# Fitting an antibody to an acidic helical surface

How does an antibody grip helices crowded with carboxylates? This site, on a rubrerythrin diiron-binding domain-containing protein from Magnetococcaceae, mixes acidic side chains with a few basic ones and small nonpolar patches. Burying a charge costs water contacts, so a binder must balance packing against polar pairing. Every structure and outcome here is computed, and none is measured.

Target, possibly one domain of the protein: MNTVTAILKQALAHEAKGTAIYEKAAEITTHDDSRMLFLELAQMEDGHATQLIEQAAKSFKDINAAELKKFVDEEEGKPAPEAIVAEMADGEMRDVLNAALRFEKEAIDHYNNLLGAVESDDLKRLCQTLLKEEQGHVKQIERTLMSLDMPDEERPDL

Starting antibody Fv: VH: EVQLVQSGAEVKKPGSSVKVSCKASGGSFSGDSISWVRQAPGQGLEWMGGYHIGFGLINYAQKFQGRVTITADESTSTAYMELSSLRSEDTAVYYCARQRPRKYYSFLSPGKGLAYWGQGTLVTVSS VL: DIQMTQSPSSLSASVGDRVTITCRASQSINGKLNWYQQKPGKAPKLLIYDLFFLESGVPSRFSGSGSGTDFTLTISSLQPEDFATYYCQQGTYFFSTFGQGTKLEIK

Backbone model:
Amino acid sequence: MNTVTAILKQALAHEAKGTAIYEKAAEITTHDDSRMLFLELAQMEDGHATQLIEQAAKSFKDINAAELKKFVDEEEGKPAPEAIVAEMADGEMRDVLNAALRFEKEAIDHYNNLLGAVESDDLKRLCQTLLKEEQGHVKQIERTLMSLDMPDEERPDL
Amino acid sequence: EVQLVQSGAEVKKPGSSVKVSCKASGGSFSGDSISWVRQAPGQGLEWMGGYHIGFGLINYAQKFQGRVTITADESTSTAYMELSSLRSEDTAVYYCARQRPRKYYSFLSPGKGLAYWGQGTLVTVSS
Amino acid sequence: DIQMTQSPSSLSASVGDRVTITCRASQSINGKLNWYQQKPGKAPKLLIYDLFFLESGVPSRFSGSGSGTDFTLTISSLQPEDFATYYCQQGTYFFSTFGQGTKLEIK
Repeated sequence: MNTVTAILKQALAHEAKGTAIYEKAAEITTHDDSRMLFLELAQMEDGHATQLIEQAAKSFKDINAAELKKFVDEEEGKPAPEAIVAEMADGEMRDVLNAALRFEKEAIDHYNNLLGAVESDDLKRLCQTLLKEEQGHVKQIERTLMSLDMPDEERPDL
Repeated sequence: EVQLVQSGAEVKKPGSSVKVSCKASGGSFSGDSISWVRQAPGQGLEWMGGYHIGFGLINYAQKFQGRVTITADESTSTAYMELSSLRSEDTAVYYCARQRPRKYYSFLSPGKGLAYWGQGTLVTVSS
Repeated sequence: DIQMTQSPSSLSASVGDRVTITCRASQSINGKLNWYQQKPGKAPKLLIYDLFFLESGVPSRFSGSGSGTDFTLTISSLQPEDFATYYCQQGTYFFSTFGQGTKLEIK
């Protein structure tokens, strides 16, 4: 397994865990509106994994897209991490979003550290791309959290 | 492995209702979802609605909202689609379809498409 | 509801030709696009799931691509058994939409 594939699998495993977190939240919540939001977020995380595979296959040699998709499917079948599930409590939207936010910020820290350690320009570009993607996830979660403090008529659609 | 067997063809009068059954065999009924898709003669495929068994979540296409009811009986591994207030343009072949079940009992599989299809049920609406 | 528009509606081609069928979504979708083949009198058959992954048993001459709102099914070298109607389909946890279909006929 080359270094590009190893970094990609870490990123895809993170996307799969994100999908699993939101699917678990949808299972445990008792609120229909929350369940719908969590399933929408799960679909977005899974969609990002598929697009990352396609993008990587175009950008790097020796990428086996079918192998990476199988890996993602297997990772999505795994239970959400127990520590994160505990933070989600009874699946209340604020608790779930705060747990997800912490999870995404951990990925940002990881890619920042990796960016500082890799020497190859290709690897630096990959880490910067992954960092930008995770920063986008964080911004989306933060925007959703802010909307919970707004009057209902001012809340954005999700 | 997974097989979907539907009830037989029906001839109905306008204004009546039809209820089509879809029995799953081979593999688990607790898969991600059951979808209902119809096809009028010479026309394309039209998604009518679906039932996500794991969530108990039922959704209908806007065109059929208010006329279609989808239910399931897990004890018999059978899904049902009922279409009311039938019109002549409801003459079609009605299919049930589902995603390929995951290796685990996981009920969430947003990405695999409809791998298994029933044989179809012709419903003819004529006066 | 998301609208899926296929192009062309019908297509005539010869054995050995490269064929391209397109599908356009009315709004961006998150990679949940599938392709189906249907022959007269039969149920649809899943060809490609999640943009570009081949269903088991589907020949490698079939490929899918695209992103955002624009998607493509390609048959690299048309075979006699490929004459059929093809449908794209987007799906979410909540609902699904099919394209209107593309009929591929022998020239």

Numbering runs sequentially along each chain. Antibody residues are labelled heavy or light, and unlabelled residues belong to the target. Each mutant is compared with the parent, the best design so far.

## 1. Light 30 and 32

Think of light N to R at position 30 with K to H at 32 as a large predicted downgrade to binding. In the parent's CDR-L1, light N30 grazes M44 and G47, while light K32 packs against Q43 and forms a salt bridge with D46. The mutant has no reliable pose, leaving the cause unclear.

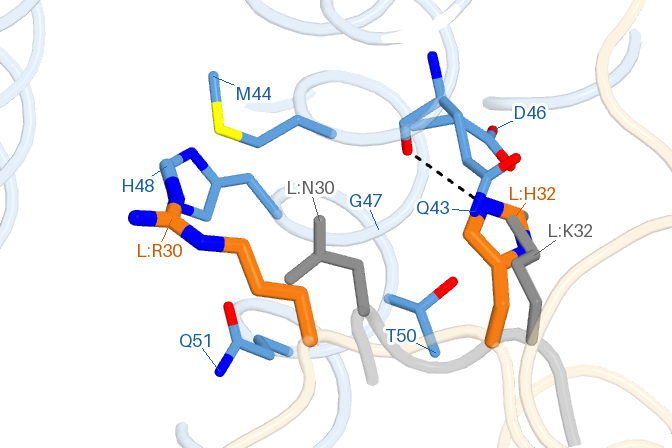
Light N30R and K32H near Q43, D46 and G47, with old side chains gray, new ones orange and target residues blue. Each close-up shows one of several predicted models, with close polar atoms joined by dashes; some don't hold up in repeat predictions, and the text doesn't count them.

## 2. Heavy 54, 103 and 110

The mutant with heavy G to R at position 54, K to E at 103 and P to S at 110 is predicted to enhance affinity. In CDR-H2, heavy R54 forms a salt bridge with E27, where glycine made no lasting contact. Heavy 103 stays off the target, and heavy S110 only brushes D46, against which proline packed. The new charge pair plausibly helps, though the pose also shifts. All three edits enter the parent.

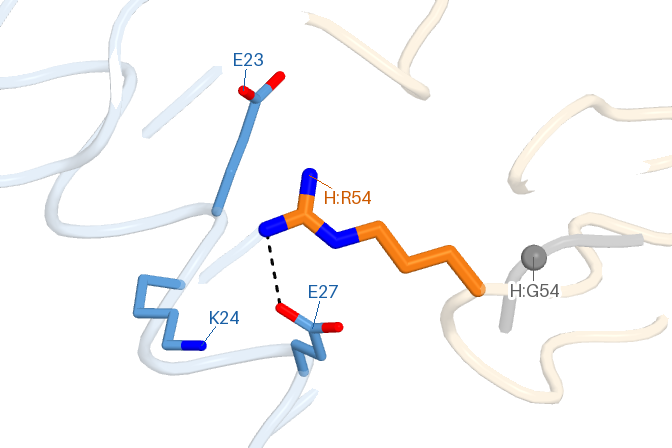
Heavy G54R beside E23, K24 and E27.

## 3. Heavy 55 and light 50

Carrying heavy F to I at position 55 and light D to S at 50, the modelled complex appears far less stable. Heavy F55 lies against E23, A26, E27 and L39, whereas light D50 hardly reaches K69. No dependable pose emerges. Branched isoleucine may fit poorly where a flat ring lay.

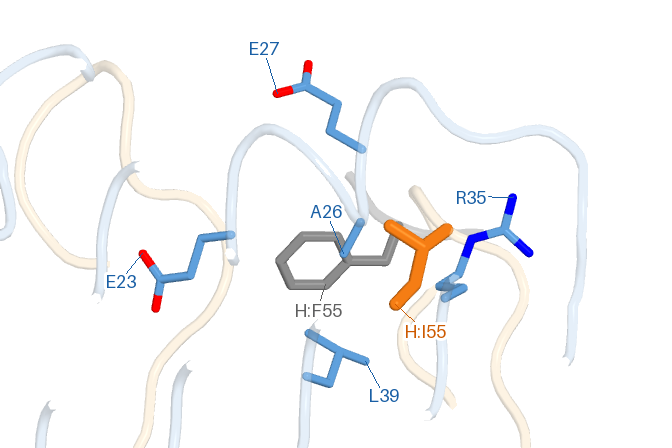
Heavy F55I among E23, A26, E27, R35 and L39.

## 4. Heavy 55 and light 94

Think of heavy F to Q at position 55 with light F to T at 94 as a major setback for predicted binding. Both rings cover L39, and light F94 also meets M36 and E40. Polar replacements probably strip this greasy patch of cover, and the mutant finds no convincing pose.

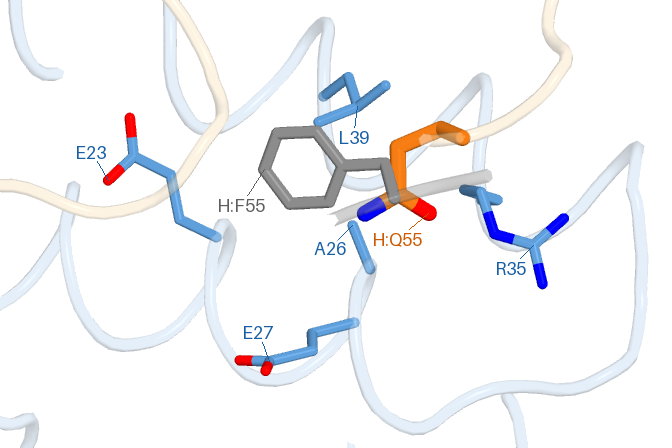
Heavy F55Q near A26 and L39.

## 5. Heavy 55 and 102, light 30

Combining heavy F to Y at position 55, heavy R to H at 102 and light N to D at 30 sharply lowers predicted affinity. In the parent's CDR-H3, heavy R102 pairs with E23 and hydrogen-bonds to the E76 backbone, while light N30 rests on G47. Removing a cation and adding an anion may disfavor this acidic surface, but no trustworthy pose shows how.

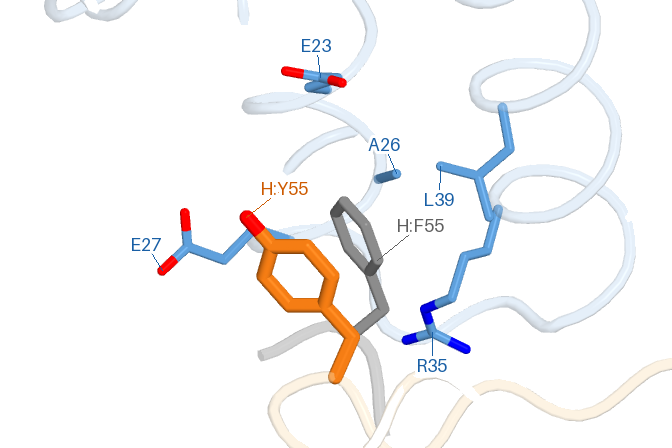
Heavy F55Y near E23, E27 and L39.

## 6. Heavy 102 and 106, light 93

With heavy R to P at position 102, heavy S to V at 106 and light Y to W at 93, the computed complex looks much less stable. Heavy S106 only skims G77, but light Y93 hydrogen-bonds to E23 and packs against L39, A42 and Q43. Tryptophan lacks that hydroxyl, and proline constrains the loop. Either could explain the lack of a clear pose.

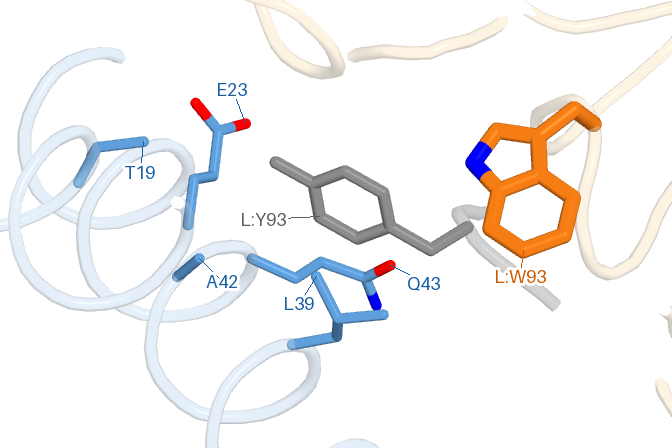
Light Y93W, laid onto the parent's pose, near E23, L39, A42 and Q43.

## 7. Heavy 102 and light 53

Think of heavy R to N at position 102 with light F to Y at 53 as roughly neutral for predicted binding. Heavy N102 loses arginine's contacts, while light Y53 keeps K69 and trades A66 for A65. As the pose shifts, heavy R54 leaves E27 and heavy L57 reaches R35. Gains may offset losses, so the arginine at heavy 102 is not always indispensable. The parent stays.

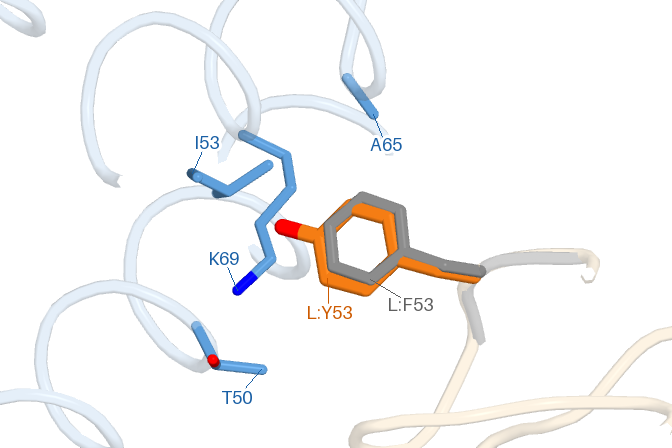
Light F53Y near A65 and K69, with the old binder laid onto the new pose.

## 8. Heavy 55 and 103

The mutant with heavy F to S at position 55 and E to Q at 103 is predicted to have much lower affinity. Heavy E103 has no steady partner, so suspicion falls on serine, which is too small to span A26 and L39. The pose cannot be placed with confidence.

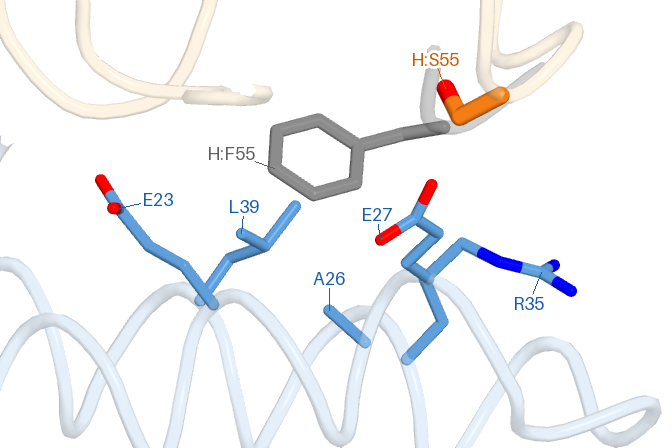
Heavy F55S, laid onto the parent's pose, near A26 and L39.

## 9. Heavy 55 and 106

Carrying heavy F to L at position 55 and S to T at 106, the modelled complex appears far less stable. Heavy L55 packs on R35 and L39 but gives up E23, A26 and E27, and heavy T106 makes no lasting contact. In the shifted pose, light Y93 loses its hydrogen bond to E23. Hydrophobicity alone seems insufficient at heavy 55.

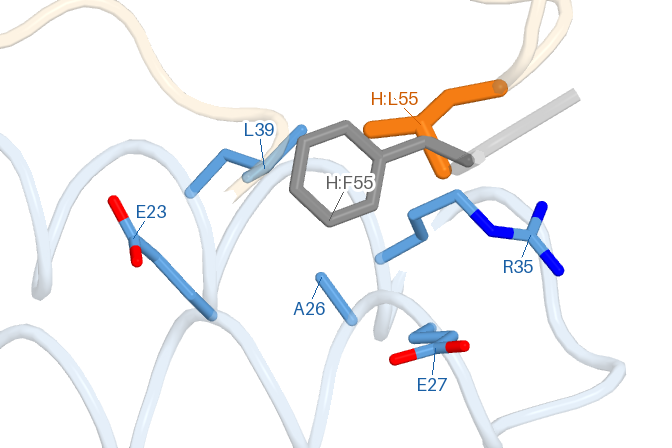
Heavy F55L near A26, R35 and L39.

## 10. Light 50 and 53

Think of light D to I at position 50 with F to L at 53 as a steep predicted downgrade. In the parent's CDR-L2, light F53 packs against A66 and K69, and light D50 grazes K69. An acid and a ring can complement lysine's charge and long stem, perhaps better than aliphatic replacements. The mutant yields no credible pose.

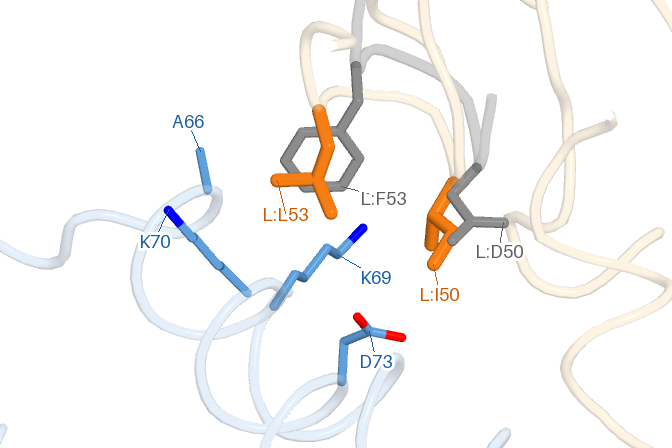
Light D50I and F53L near A66, K69 and D73.

## 11. Light 30 and 49

The mutant with light N to I at position 30 and Y to F at 49 is predicted to raise affinity. Light I30 keeps the contact with G47, whose exposed backbone offers a seat for a nonpolar group. Framework residue light F49 packs on K69, where tyrosine had no steady contact. The pose shifts, bringing heavy R102 onto D73. Better packing may explain the gain, and both edits carry forward.

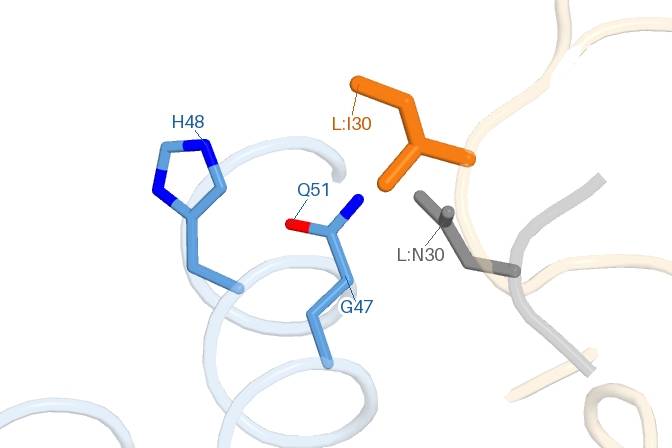
Light N30I beside G47, H48 and Q51.

## 12. Heavy 102 and 104

With heavy R to D at position 102 and Y to L at 104, the computed complex looks much less stable. Heavy D102 loses arginine's salt bridges to D73 and E76 and probably repels these acids. Heavy L104 packs on D73 and E74, more contact than tyrosine made, but apparently too little to compensate.

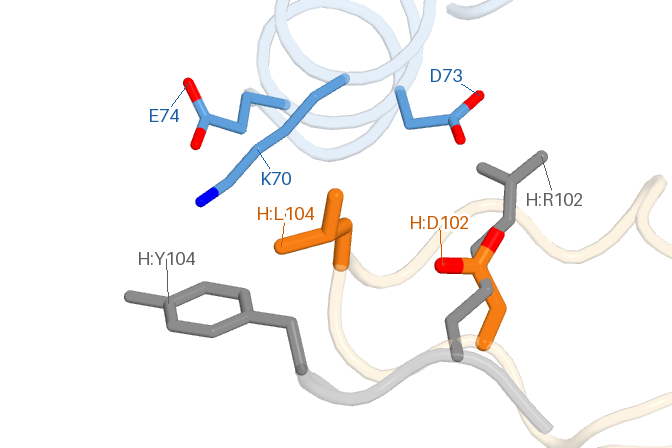
Heavy R102D and Y104L near K70, D73 and E74, with the old binder laid onto the new pose.

## 13. Light 32 and 92

Think of light K to H at position 32 with T to S at 92 as a predicted upgrade to binding. Light H32 replaces the D46 salt bridge with hydrogen bonds to Q43 and D46, while light S92 eases away from Q43. Heavy Y105 and heavy S109 also engage D73. The same histidine appears in mutant 1, so its value may depend on its neighbors. Both edits join the parent.

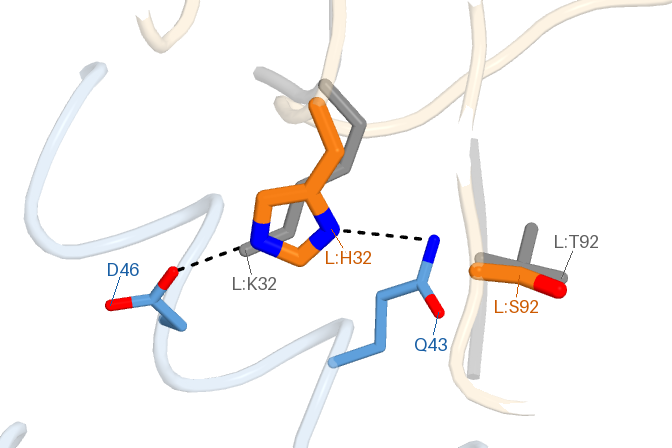
Light K32H and T92S beside Q43 and D46.

## 14. Heavy 52 and 57

The mutant with heavy H to V at position 52 and L to F at 57 has markedly lower predicted affinity. Heavy 52 makes no steady contact either way, and heavy 57 moves from R35 to M36 and L39. Heavy K112 loses its salt bridge to E23, and light F49 and light D50 stop packing on K69. The bulkier ring may unsettle these distant contacts.

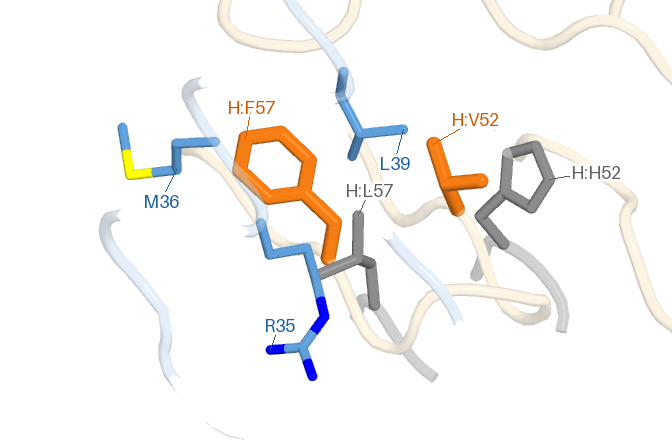
Heavy H52V and L57F near R35, M36 and L39.

## 15. Heavy 55 and 106

Carrying heavy F to H at position 55 and S to H at 106, the modelled complex appears less stable. Heavy H55 keeps A26 and L39 and gains R35, but leaves E23 and E27. Heavy H106 loses serine's contact with E74, and heavy R54 parts from E23. The smaller, polar ring at heavy 55 seems an incomplete substitute.

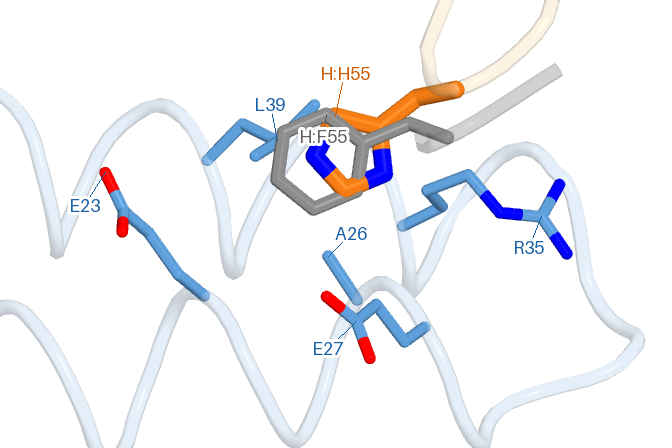
Heavy F55H near A26, R35 and L39.

## 16. Heavy 55 and light 94

Think of heavy F to Y at position 55 with light F to S at 94 as a predicted downgrade. Heavy Y55 retains most of phenylalanine's contacts but swaps E23 for R35. Light S94 gains hydrogen bonding to E40 and uncovers L39. Heavy R54 and heavy K112 both lose E23, so the new polar contact probably fails to repay the losses.

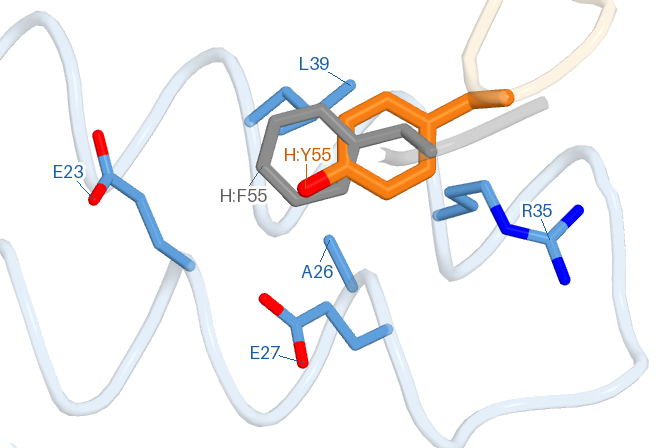
Heavy F55Y near E23, A26, E27, R35 and L39.

## What this target wants

Mutant 13 is the best design, predicted to bind far better than the start. It carries heavy G54R, K103E and P110S, and light N30I, K32H, Y49F and T92S.

Final Fv: VH: EVQLVQSGAEVKKPGSSVKVSCKASGGSFSGDSISWVRQAPGQGLEWMGGYHIRFGLINYAQKFQGRVTITADESTSTAYMELSSLRSEDTAVYYCARQRPREYYSFLSSGKGLAYWGQGTLVTVSS VL: DIQMTQSPSSLSASVGDRVTITCRASQSIIGHLNWYQQKPGKAPKLLIFDLFFLESGVPSRFSGSGSGTDFTLTISSLQPEDFATYYCQQGSYFFSTFGQGTKLEIK

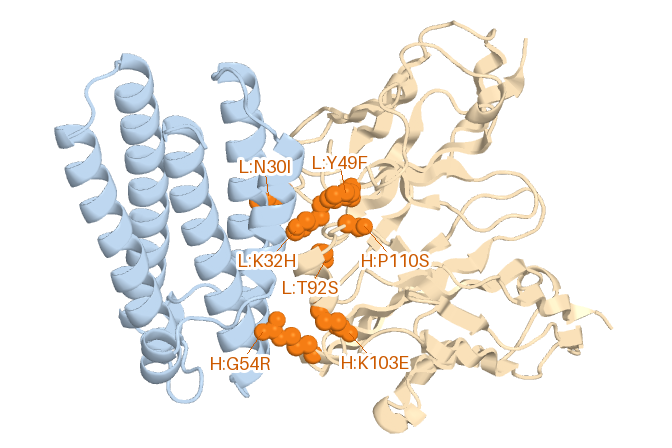
The final complex, with the target pale blue, the binder pale orange and changed side chains as orange spheres.

The predictions favor long cations at heavy 54, 102 and 112 around E23, with heavy R54 also reaching E27. They favor aromatic cover over L39 from heavy F55, light Y93 and light F94. Around K69 they favor rings at light 49 and 53 alongside light D50. Light I30 suits G47, light H32 hydrogen-bonds to Q43 and D46, and heavy Y105 and heavy S109 hold D73.

Every mutant that replaces heavy F55 is predicted to bind worse. The models also discourage an acid at heavy 102, small polar residues at light 94 and extra bulk at heavy 57. Because the edits always come in groups, these preferences remain inferences about individual positions.